Designing a minibinder against a putative transcriptional regulator

The target is a putative transcriptional regulator from Cyanobacteriota, possibly a single domain of it.

Target sequence: MLANTSEPLLIGKVQKLSGVPIRTIRYYETLGIIKPLGRTESGYRKFSQDILARLSFIKRAQKLGLSLQEIGSILQVYDDGEAPCDQIHYQLENKILEIEKQIQNLQVLQNELKELLLGWKSVSNKPSNMICPNIQKN

Starting binder sequence: GDELLQEVDDHFNLSNPALRRFRDLFEDHLDALRRAGSADELRAVYRRSARRLERLIRRYPAGFEPDDIRDMRRSLRVAYRRFLAAQ

The predicted pose of the binder on its target:
């Protein structure tokens, strides 16, 4: 409601108010996750005041690890007039599971590196068939 | 006049010093267009401003994105055409 009665914003003002760089705003437009109202006579994009809340949501969702594709799906539900909260909840639960798996994988890698270094042997001559026996040996 | 300058202030990233130089150039452009008294004088103002813009772009080759360059050129032309139509 307030955005419908407010003057349109040009992209430089959107950057100033949102902190989102102009190049990023233009990129979001190419992805279809934001849309201008139209253009001025000079060809400058015009945005509704609602763009500020939309950009704030996008920044927050990215900080939580959601991809722009996931964010686009959420915004589509919102744009269709529905509350996206259950979709967001589901996607965040999945993100937590992904992160747990990544932590486990990184812990395995960390232990492998520690074991490799514990068994590390100095090689003073160039090996004939290997770049580094410490890494290439099974 | 002030409307067009306000649009430049709201469109371009004026944290960029090169674009602030364009803003000053555009303000001069508008002032010269206001003082022009004929279509021939308006055309001369536009040609002079366009030359100044091209020199600015060459002087700061890392200072402008391609989209900014397109928009700066259009801004000069739109202002000129608006004053011409008001003759």
């Amino acid at each position: 409601m307030l955005a419908n009665t407010s003057e349109p914003l040009l992209i430089g003002k959107v950057q100033k108010l949102s902190g989102v760089p102009i190049r990023t705003i233009r990129y979001y437009e190419t992805l279809g996750i934001i849309k201008p109202l139209g253009r001025t006579e000079s060809g400058y994009r015009k945005f509704s005041q609602d763009i500020l809340a939309r950009l704030s949501f996008i920044k927050r969702a990215q900080k939580l690890g959601l991809s722009l594709q996931e964010i686009g799906s959420i915004l589509q539900v919102y744009d269709d007039g529905e509350a996206p909260c259950d979709q967001i909840h589901y996607q965040l639960e999945n993100k937590i599971l992904e992160i747990e798996k990544q932590i486990q994988n990184l812990q395995v890698l960390q232990n492998e590196l520690k074991e490799l270094l514990l068994g590390w042997k100095s090689v003073s001559n160039k090996p004939s068939n290997m770049i580094c026996p410490n890494i290439q040996k099974n | 006049g002030d409307e067009l300058l306000q649009e430049v202030d709201d469109h371009f990233n004026l944290s960029n010093p090169a674009l602030r130089r364009f803003r000053d150039l555009f303000e001069d452009h508008l002032d010269a267009l206001r003082r022009a008294g004929s279509a021939d004088e308006l055309r001369a103002v536009y040609r002079r401003s366009a030359r100044r813009l091209e020199r600015l772009i060459r002087r700061y080759p890392a200072g402008f994105e391609p989209d900014d360059i397109r928009d700066m050129r259009r801004s000069l032309r739109v202002a000129y055409r608006r004053f011409l139509a008001a003759q």

All structures and binding effects described here are computed, and none has been measured.

What happens when the binder's aspartate 10 is changed to tryptophan and its aspartate 67 to leucine? Asp10, in helix 1, rests on the target's Leu10 and forms backbone hydrogen bonds with its Gly12 and Lys13. Asp67, in helix 4, makes a salt bridge with the target's Arg26. The modelled interface deteriorates sharply, and no reliable bound arrangement emerges. Leucine cannot pair with arginine's charge, and tryptophan may crowd the backbone contact, but either could be responsible. The starting design remains the parent, the best design so far, on which each step builds.

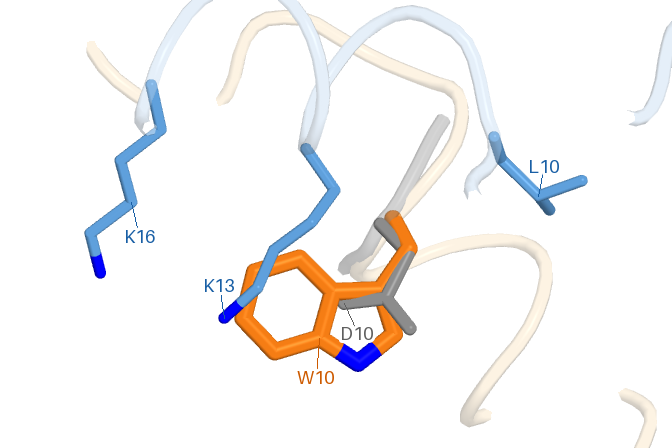
Aspartate 10 to tryptophan near the target's Leu10, Lys13 and Lys16, with the old side chain in gray, the new one in orange and target residues in blue. These views use one predicted model apiece and draw its polar contacts as dashes; a bond that most other predictions lack is treated as absent in the text.

How does the binder fare with asparagine 13 to isoleucine, aspartate 67 to glutamine and valine 78 to tyrosine? Asn13, in a loop, hydrogen-bonds to the target's Gln15, Asp67 pairs with Arg26, and Val78 in helix 4 lies against the target's Glu41 and Ser42. The variant is expected to be a weaker binder and is dropped. Ile13 rests on Gln15 and Ile22 without a hydrogen bond, Gln67 hydrogen-bonds to Arg26, and Tyr78 to Glu41. Salt bridges disappear at position 67, between the binder's Asp71 and Arg26, and between its Arg82 and Glu41. The new neutral contacts probably fail to compensate.

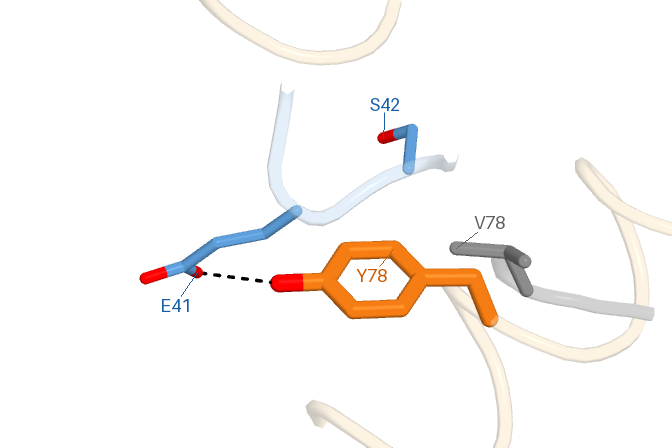
Valine 78 to tyrosine beside the target's Glu41 and Ser42.

What about glutamate 7 to phenylalanine, aspartate 10 to serine and arginine 82 to tyrosine? Glu7 in helix 1 lies across the target's Leu10, Thr40 and Tyr44, Asp10 meets the target's backbone, and Arg82 in helix 4 pairs with Glu41. Together the mutations are predicted to be strongly deleterious, leaving the binder without a dependable placement, so the parent stays. Removing charged residues from both helices may cost too much, though no single mutation can be blamed.

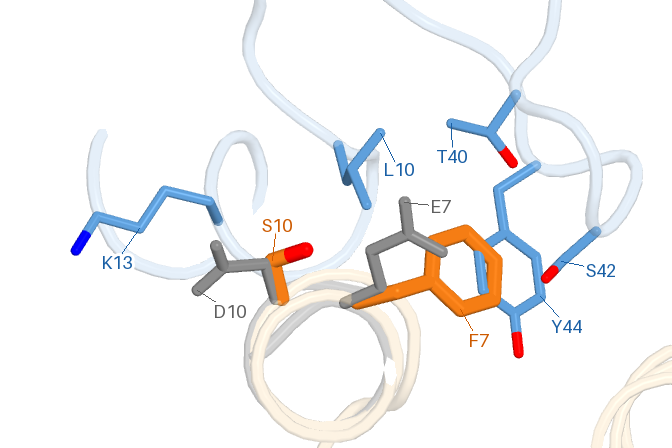
Glutamate 7 to phenylalanine and aspartate 10 to serine, laid onto the parent's pose near the target's Leu10, Lys13, Thr40, Ser42 and Tyr44.

What does serine 75 to phenylalanine do alone? Ser75, in helix 4, hydrogen-bonds to Tyr44 on a strand of the target. A far weaker binder is expected, with no convincing complex, and the mutation is discarded. A serine close enough for that bond probably leaves little room for a ring.

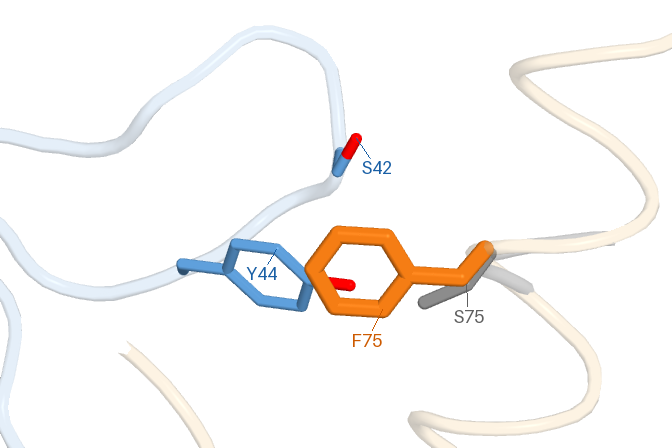
Serine 75 to phenylalanine, laid onto the parent's pose beside the target's Ser42 and Tyr44.

How do glutamate 7 to aspartate, phenylalanine 12 to glutamate and arginine 74 to alanine play out? Glu7 and the loop residue Phe12 both touch the target's Tyr44, while Arg74 in helix 4 leans on its Ser42. The modelled interface deteriorates severely, and the binder finds no settled position. All of the replacements are smaller and one puts a charge where a ring was, so lost packing is a plausible cause. The parent is unchanged.

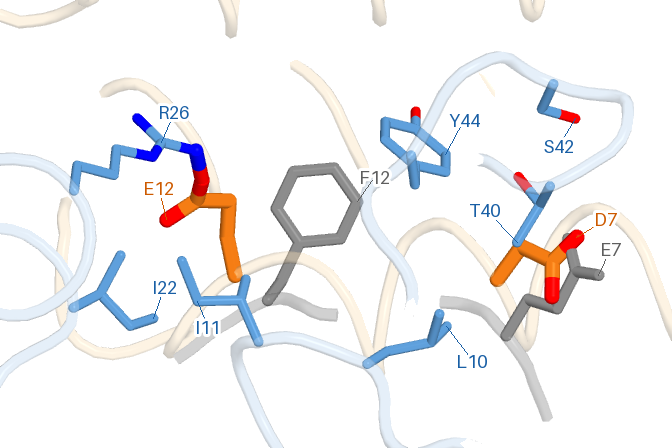
Glutamate 7 to aspartate and phenylalanine 12 to glutamate among the target's Leu10, Ile11, Ile22, Arg26, Thr40, Ser42 and Tyr44.

What is the effect of asparagine 13 to serine? Asn13 supplies the loop's hydrogen bond to the target's Gln15. The mutation is predicted to be neutral and is not adopted. Ser13 makes a hydrogen bond to the same partner, which suggests that another small polar side chain can do this job.

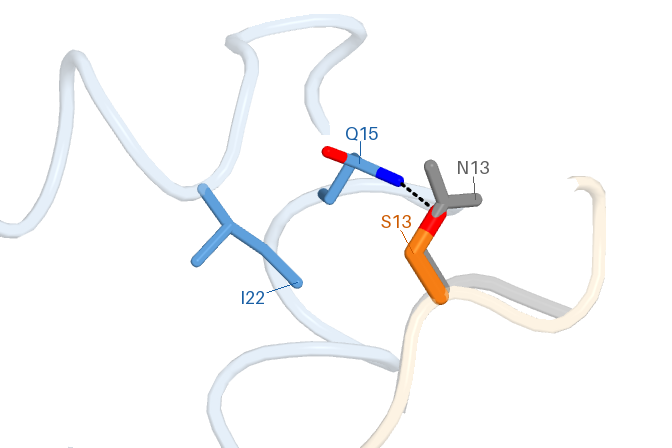
Asparagine 13 to serine near the target's Gln15 and Ile22.

What comes of histidine 11 to glutamine with serine 75 to alanine? His11, in helix 1, sits against the target's Leu10, Ile11 and Tyr44 and bonds through its backbone to Gly12. Ser75 hydrogen-bonds to Tyr44. The modelled interface improves, and this variant becomes the parent. Gln11 keeps the backbone bond and the contact with Tyr44, while Ala75 only grazes that ring. Elsewhere, the binder's Glu7 leaves Thr40 and gains a hydrogen bond to Ser42, its Arg74 reaches Gly43, and its Asp71 loses the salt bridge to Arg26. Slimmer side chains may let the helices settle better around Tyr44, although the credit cannot be divided. The serine's hydrogen bond appears dispensable.

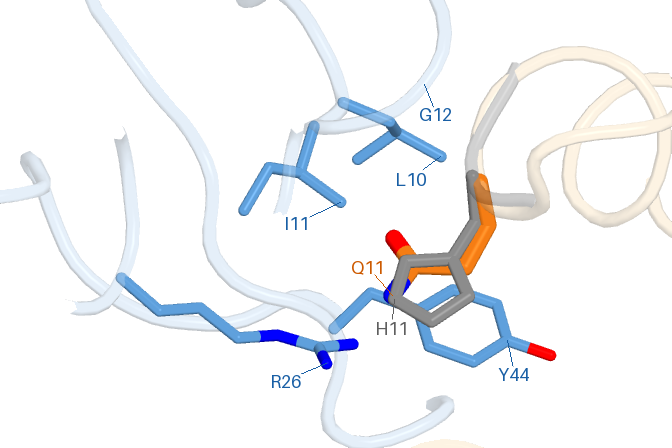
Histidine 11 to glutamine among the target's Leu10, Ile11, Gly12, Arg26 and Tyr44.

How does helix 4 respond to aspartate 71 to tyrosine, arginine 74 to leucine and valine 78 to threonine? In the parent, Asp71 touches the target's Tyr44, Arg74 its Ser42 and Gly43, and Val78 its Ser42. This step is predicted to be deleterious and is not kept. Tyr71 adds hydrogen bonds to the target's Arg39 and Gly43 backbone, and Thr78 meets Glu41 and Ser42. However, Leu74 hardly reaches Ser42, and Glu7 loses its bond to that residue. The losses around Ser42 may outweigh what the tyrosine adds.

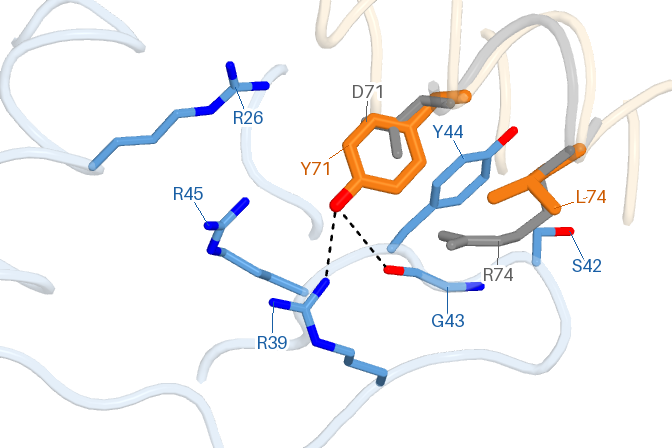
Aspartate 71 to tyrosine and arginine 74 to leucine near the target's Arg26, Arg39, Ser42, Gly43, Tyr44 and Arg45.

What if glutamine 11 goes to valine? Gln11 holds the backbone bond to the target's Gly12 and lies on Tyr44. The result is expected to be a much weaker binder, so glutamine stays. Val11 preserves both contacts and adds Leu10, and Asp71 regains its salt bridge, while Arg74 shifts from Ser42 and Gly43 to Tyr44. These contacts do not readily explain so large a drop. Valine branches close to the backbone and may sit poorly in this helix.

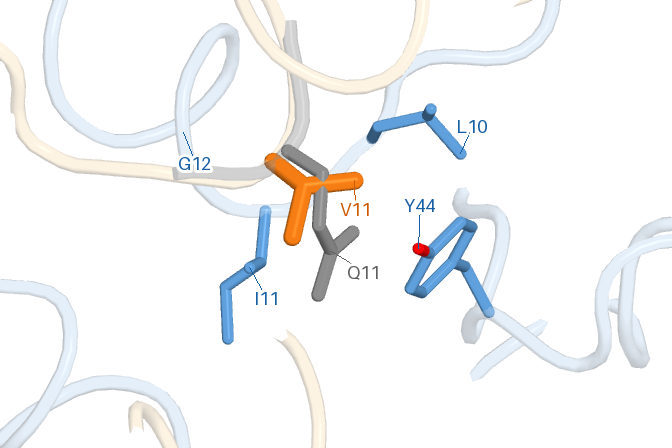
Glutamine 11 to valine beside the target's Leu10, Ile11, Gly12 and Tyr44.

What follows from aspartate 10 to asparagine and aspartate 67 to serine? Besides its backbone bonds, Asp10 now touches the target's Leu10 and Lys13, and Asp67 still pairs with Arg26. The modelled interface deteriorates greatly, with no trustworthy docking, and the pair is rejected. Asparagine is nearly the shape of aspartate and serine is small, so crowding is unlikely. Losing negative charge near the target's lysine and arginine is the likelier cause.

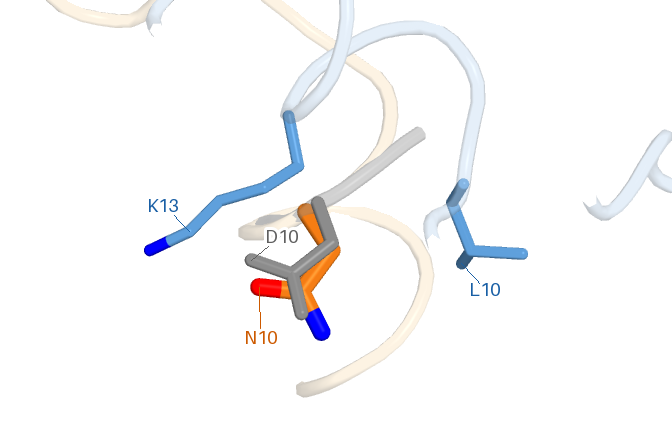
Aspartate 10 to asparagine near the target's Leu10 and Lys13.

Where does asparagine 13 to threonine lead? Asn13 still hydrogen-bonds to the target's Gln15. The mutation is predicted to be highly deleterious and is left behind. Thr13 makes only glancing contact with Gln15 and Ile22. Since serine keeps the bond while threonine and isoleucine both lose it, branching next to the backbone seems ill suited to this loop.

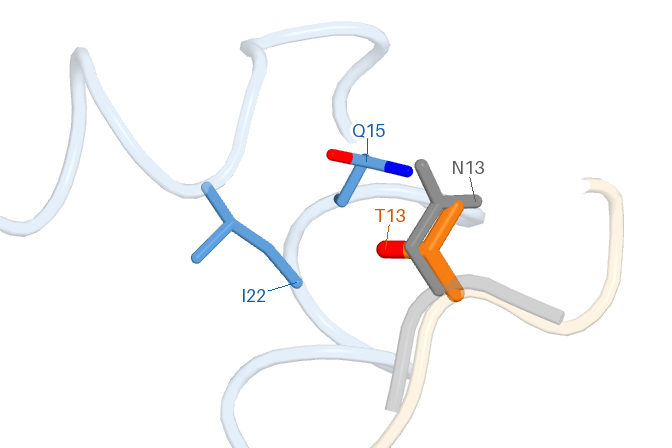
Asparagine 13 to threonine near the target's Gln15 and Ile22.

What does arginine 74 to histidine bring? Arg74 stretches along the target's Ser42 and Gly43. A weaker binder is expected, and the parent keeps arginine. His74 hydrogen-bonds to the backbone of Ser42 but gives up the packing, suggesting that arginine's long reach is worth more than that bond.

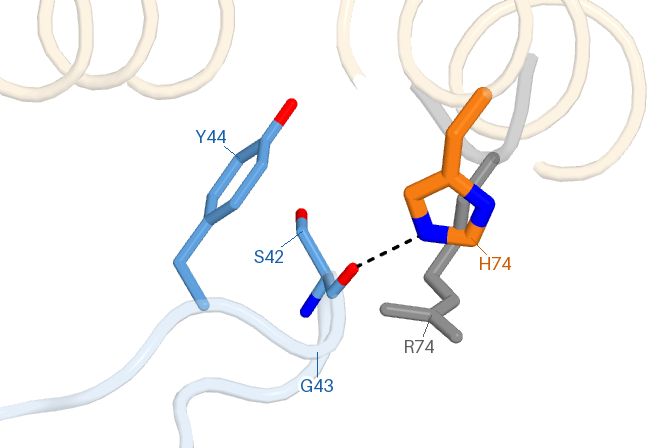
Arginine 74 to histidine beside the target's Ser42, Gly43 and Tyr44.

How about aspartate 67 to glutamate? Asp67 lies against the target's Arg26 and forms a salt bridge with it. The mutation is predicted to be beneficial and is carried into the new parent. Glu67 retains Arg26 and also pairs with the target's Arg45, although the binder's Asp10 slips off Lys13. The extra methylene apparently lets the same charge reach both arginines.

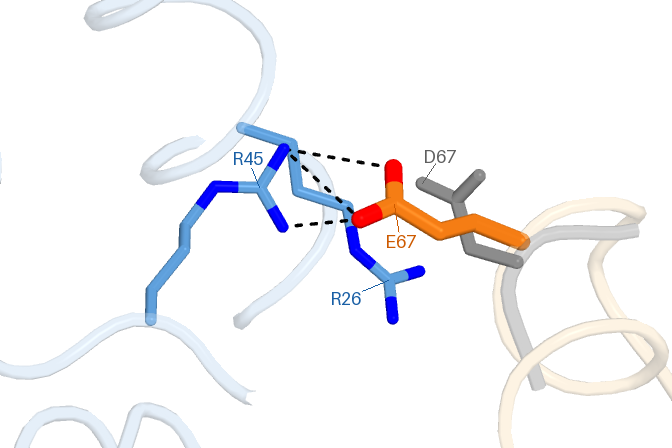
Aspartate 67 to glutamate with the target's Arg26 and Arg45.

What happens with aspartate 10 to glutamate, asparagine 13 to aspartate and glycine 63 to serine? Asp10 touches the target's Leu10 and bonds to the backbone of Gly12 and Lys13, Asn13 bonds to Gln15, and the loop residue Gly63 has no lasting contact with the target. The variant is expected to be a stronger binder and takes over as parent. Glu10 and Asp13 repeat their predecessors' contacts, and Ser63 also stays clear, so the contacts leave the gain unexplained. Added negative charge near the target's lysines might help, as might glutamate's greater preference for helices.

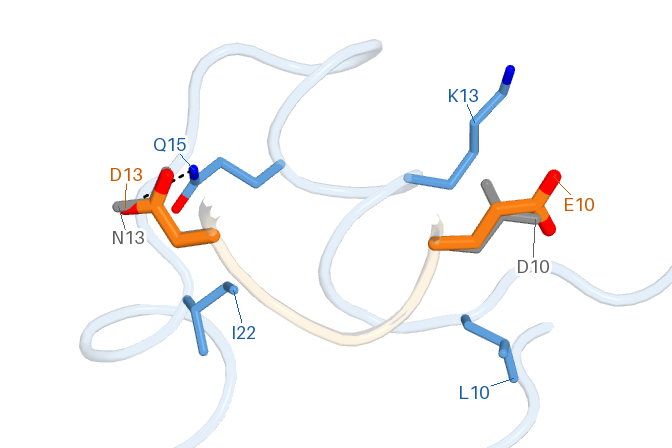
Aspartate 10 to glutamate and asparagine 13 to aspartate near the target's Leu10, Lys13, Gln15 and Ile22.

How do glutamine 11 to methionine, arginine 74 to leucine and alanine 75 to glutamine fare? Gln11 meets the target's Gly12 and Tyr44, Arg74 rests on Gly43, and Ala75 just brushes Tyr44. The modelled interface deteriorates drastically, yielding no credible complex, and the parent stands. Glutamine may overfill position 75, as phenylalanine seems to, but the other mutations could contribute too.

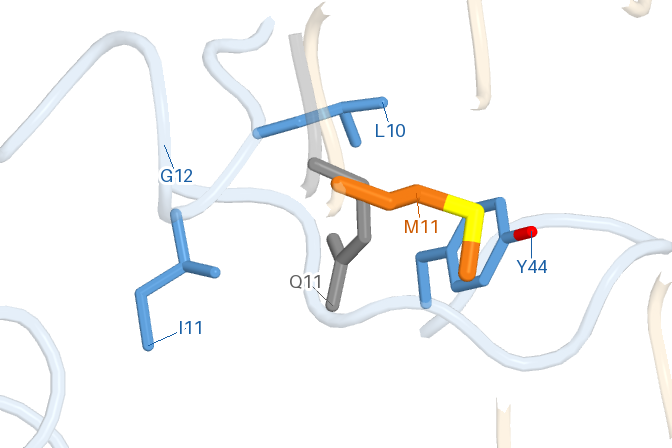
Glutamine 11 to methionine, laid onto the parent's pose near the target's Leu10, Ile11, Gly12 and Tyr44.

What results from glutamate 67 to glutamine, arginine 74 to lysine and arginine 82 to glutamine? Glu67 pairs with the target's Arg26 and Arg45, Arg74 touches Gly43, and Arg82 pairs with Glu41. The combination is predicted to be deleterious and is set aside. Gln67 still lies on Arg26 but forms no salt bridge, while Lys74 and Gln82 only skim the target. Similar shapes probably cannot replace the lost charge pairs.

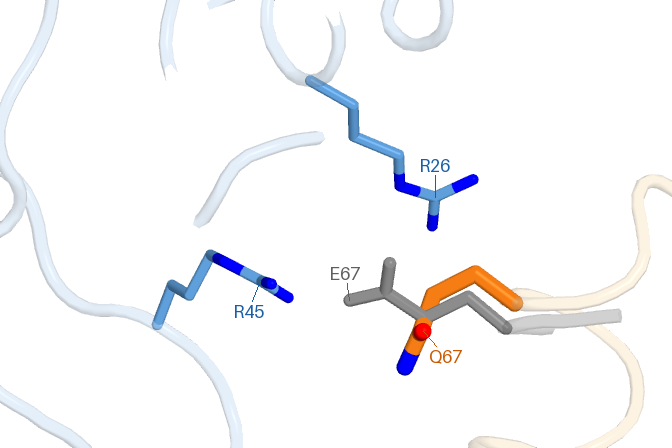
Glutamate 67 to glutamine with the target's Arg26 and Arg45.

What about glutamate 10 to leucine, phenylalanine 12 to lysine and arginine 74 to lysine? Glu10 contacts the target's Leu10, Gly12 and Lys13, Phe12 lightly touches its Gly12, Ile22 and Tyr44, and Arg74 sits on Gly43. A far weaker binder is expected, with no well-defined binding mode, so nothing is retained. Removing an acid and adding a lysine may both be unwelcome on this positively charged surface, and Phe12 may also support the binder's own fold.

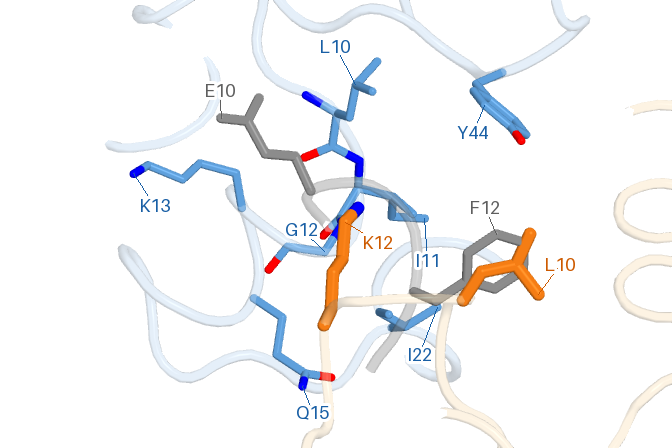
Phenylalanine 12 to lysine and glutamate 10 to leucine, laid onto the parent's pose near the target's Leu10, Ile11, Gly12, Lys13, Gln15, Ile22 and Tyr44.

What is the outcome of glutamine 11 to glutamate, aspartate 68 to tyrosine and valine 78 to isoleucine? Gln11 meets the target's Gly12 and Tyr44, Asp68 in helix 4 now pairs with Arg26, and Val78 scarcely reaches Glu41 and Ser42. The modelled interface deteriorates markedly, and the parent is kept. Glu11 preserves glutamine's contacts and adds Leu10, Ile78 rests on Ser42, and Tyr68 only grazes Ile22. The binder's Glu65 picks up Arg26, yet this may not offset losing Asp68's salt bridge or placing a charge against Leu10 and Tyr44.

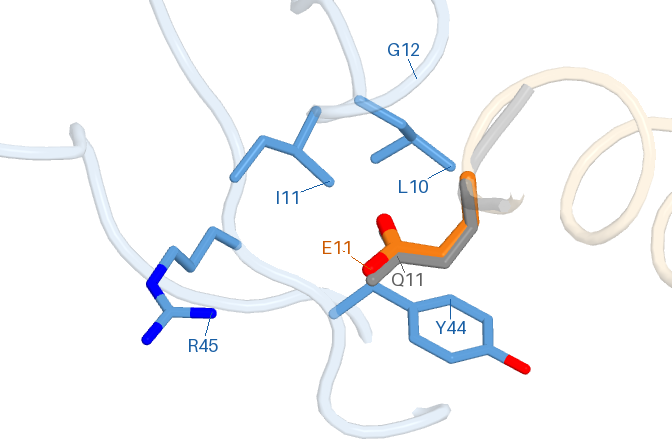
Glutamine 11 to glutamate among the target's Leu10, Ile11, Gly12, Tyr44 and Arg45.

The best design overall carries aspartate 10 to glutamate, histidine 11 to glutamine, asparagine 13 to aspartate, glycine 63 to serine, aspartate 67 to glutamate and serine 75 to alanine. It is expected to be a far stronger binder than the starting design, and its interface is predicted with confidence.

Final binder sequence: GDELLQEVDEQFDLSNPALRRFRDLFEDHLDALRRAGSADELRAVYRRSARRLERLIRRYPASFEPEDIRDMRRALRVAYRRFLAAQ

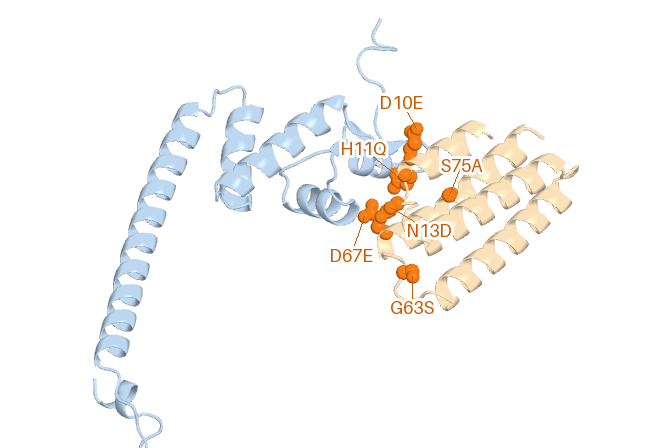
The final complex, with the target in pale blue, the binder in pale orange and the side chains that differ from the start as orange spheres.

What does this target want from a binder? The predictions favor acidic side chains facing its arginines: binder Glu65 for Arg23, Asp68 for Arg26 and, best supported, Glu67 for both Arg26 and Arg45. In helix 1, they favor Glu7 against the target's Leu10, Tyr44 and Ser42, with an acid at position 10 and glutamine at 11 holding backbone bonds to the target's Gly12 and, from position 10, Lys13. Position 13 suits a small polar residue that can bond to Gln15. Along helix 4, the favored pattern is Asp71 on Tyr44, a small residue at 75, the long Arg74 on Gly43, and Arg82 paired with Glu41.

The predictions disfavor bulk at binder position 75, branching next to the backbone at 11 or 13, and histidine at 74. Evidence from combined mutations also argues against other replacements for Arg74, charge at 11 or 12, and neutralizing the acids at 10, 67 or 68.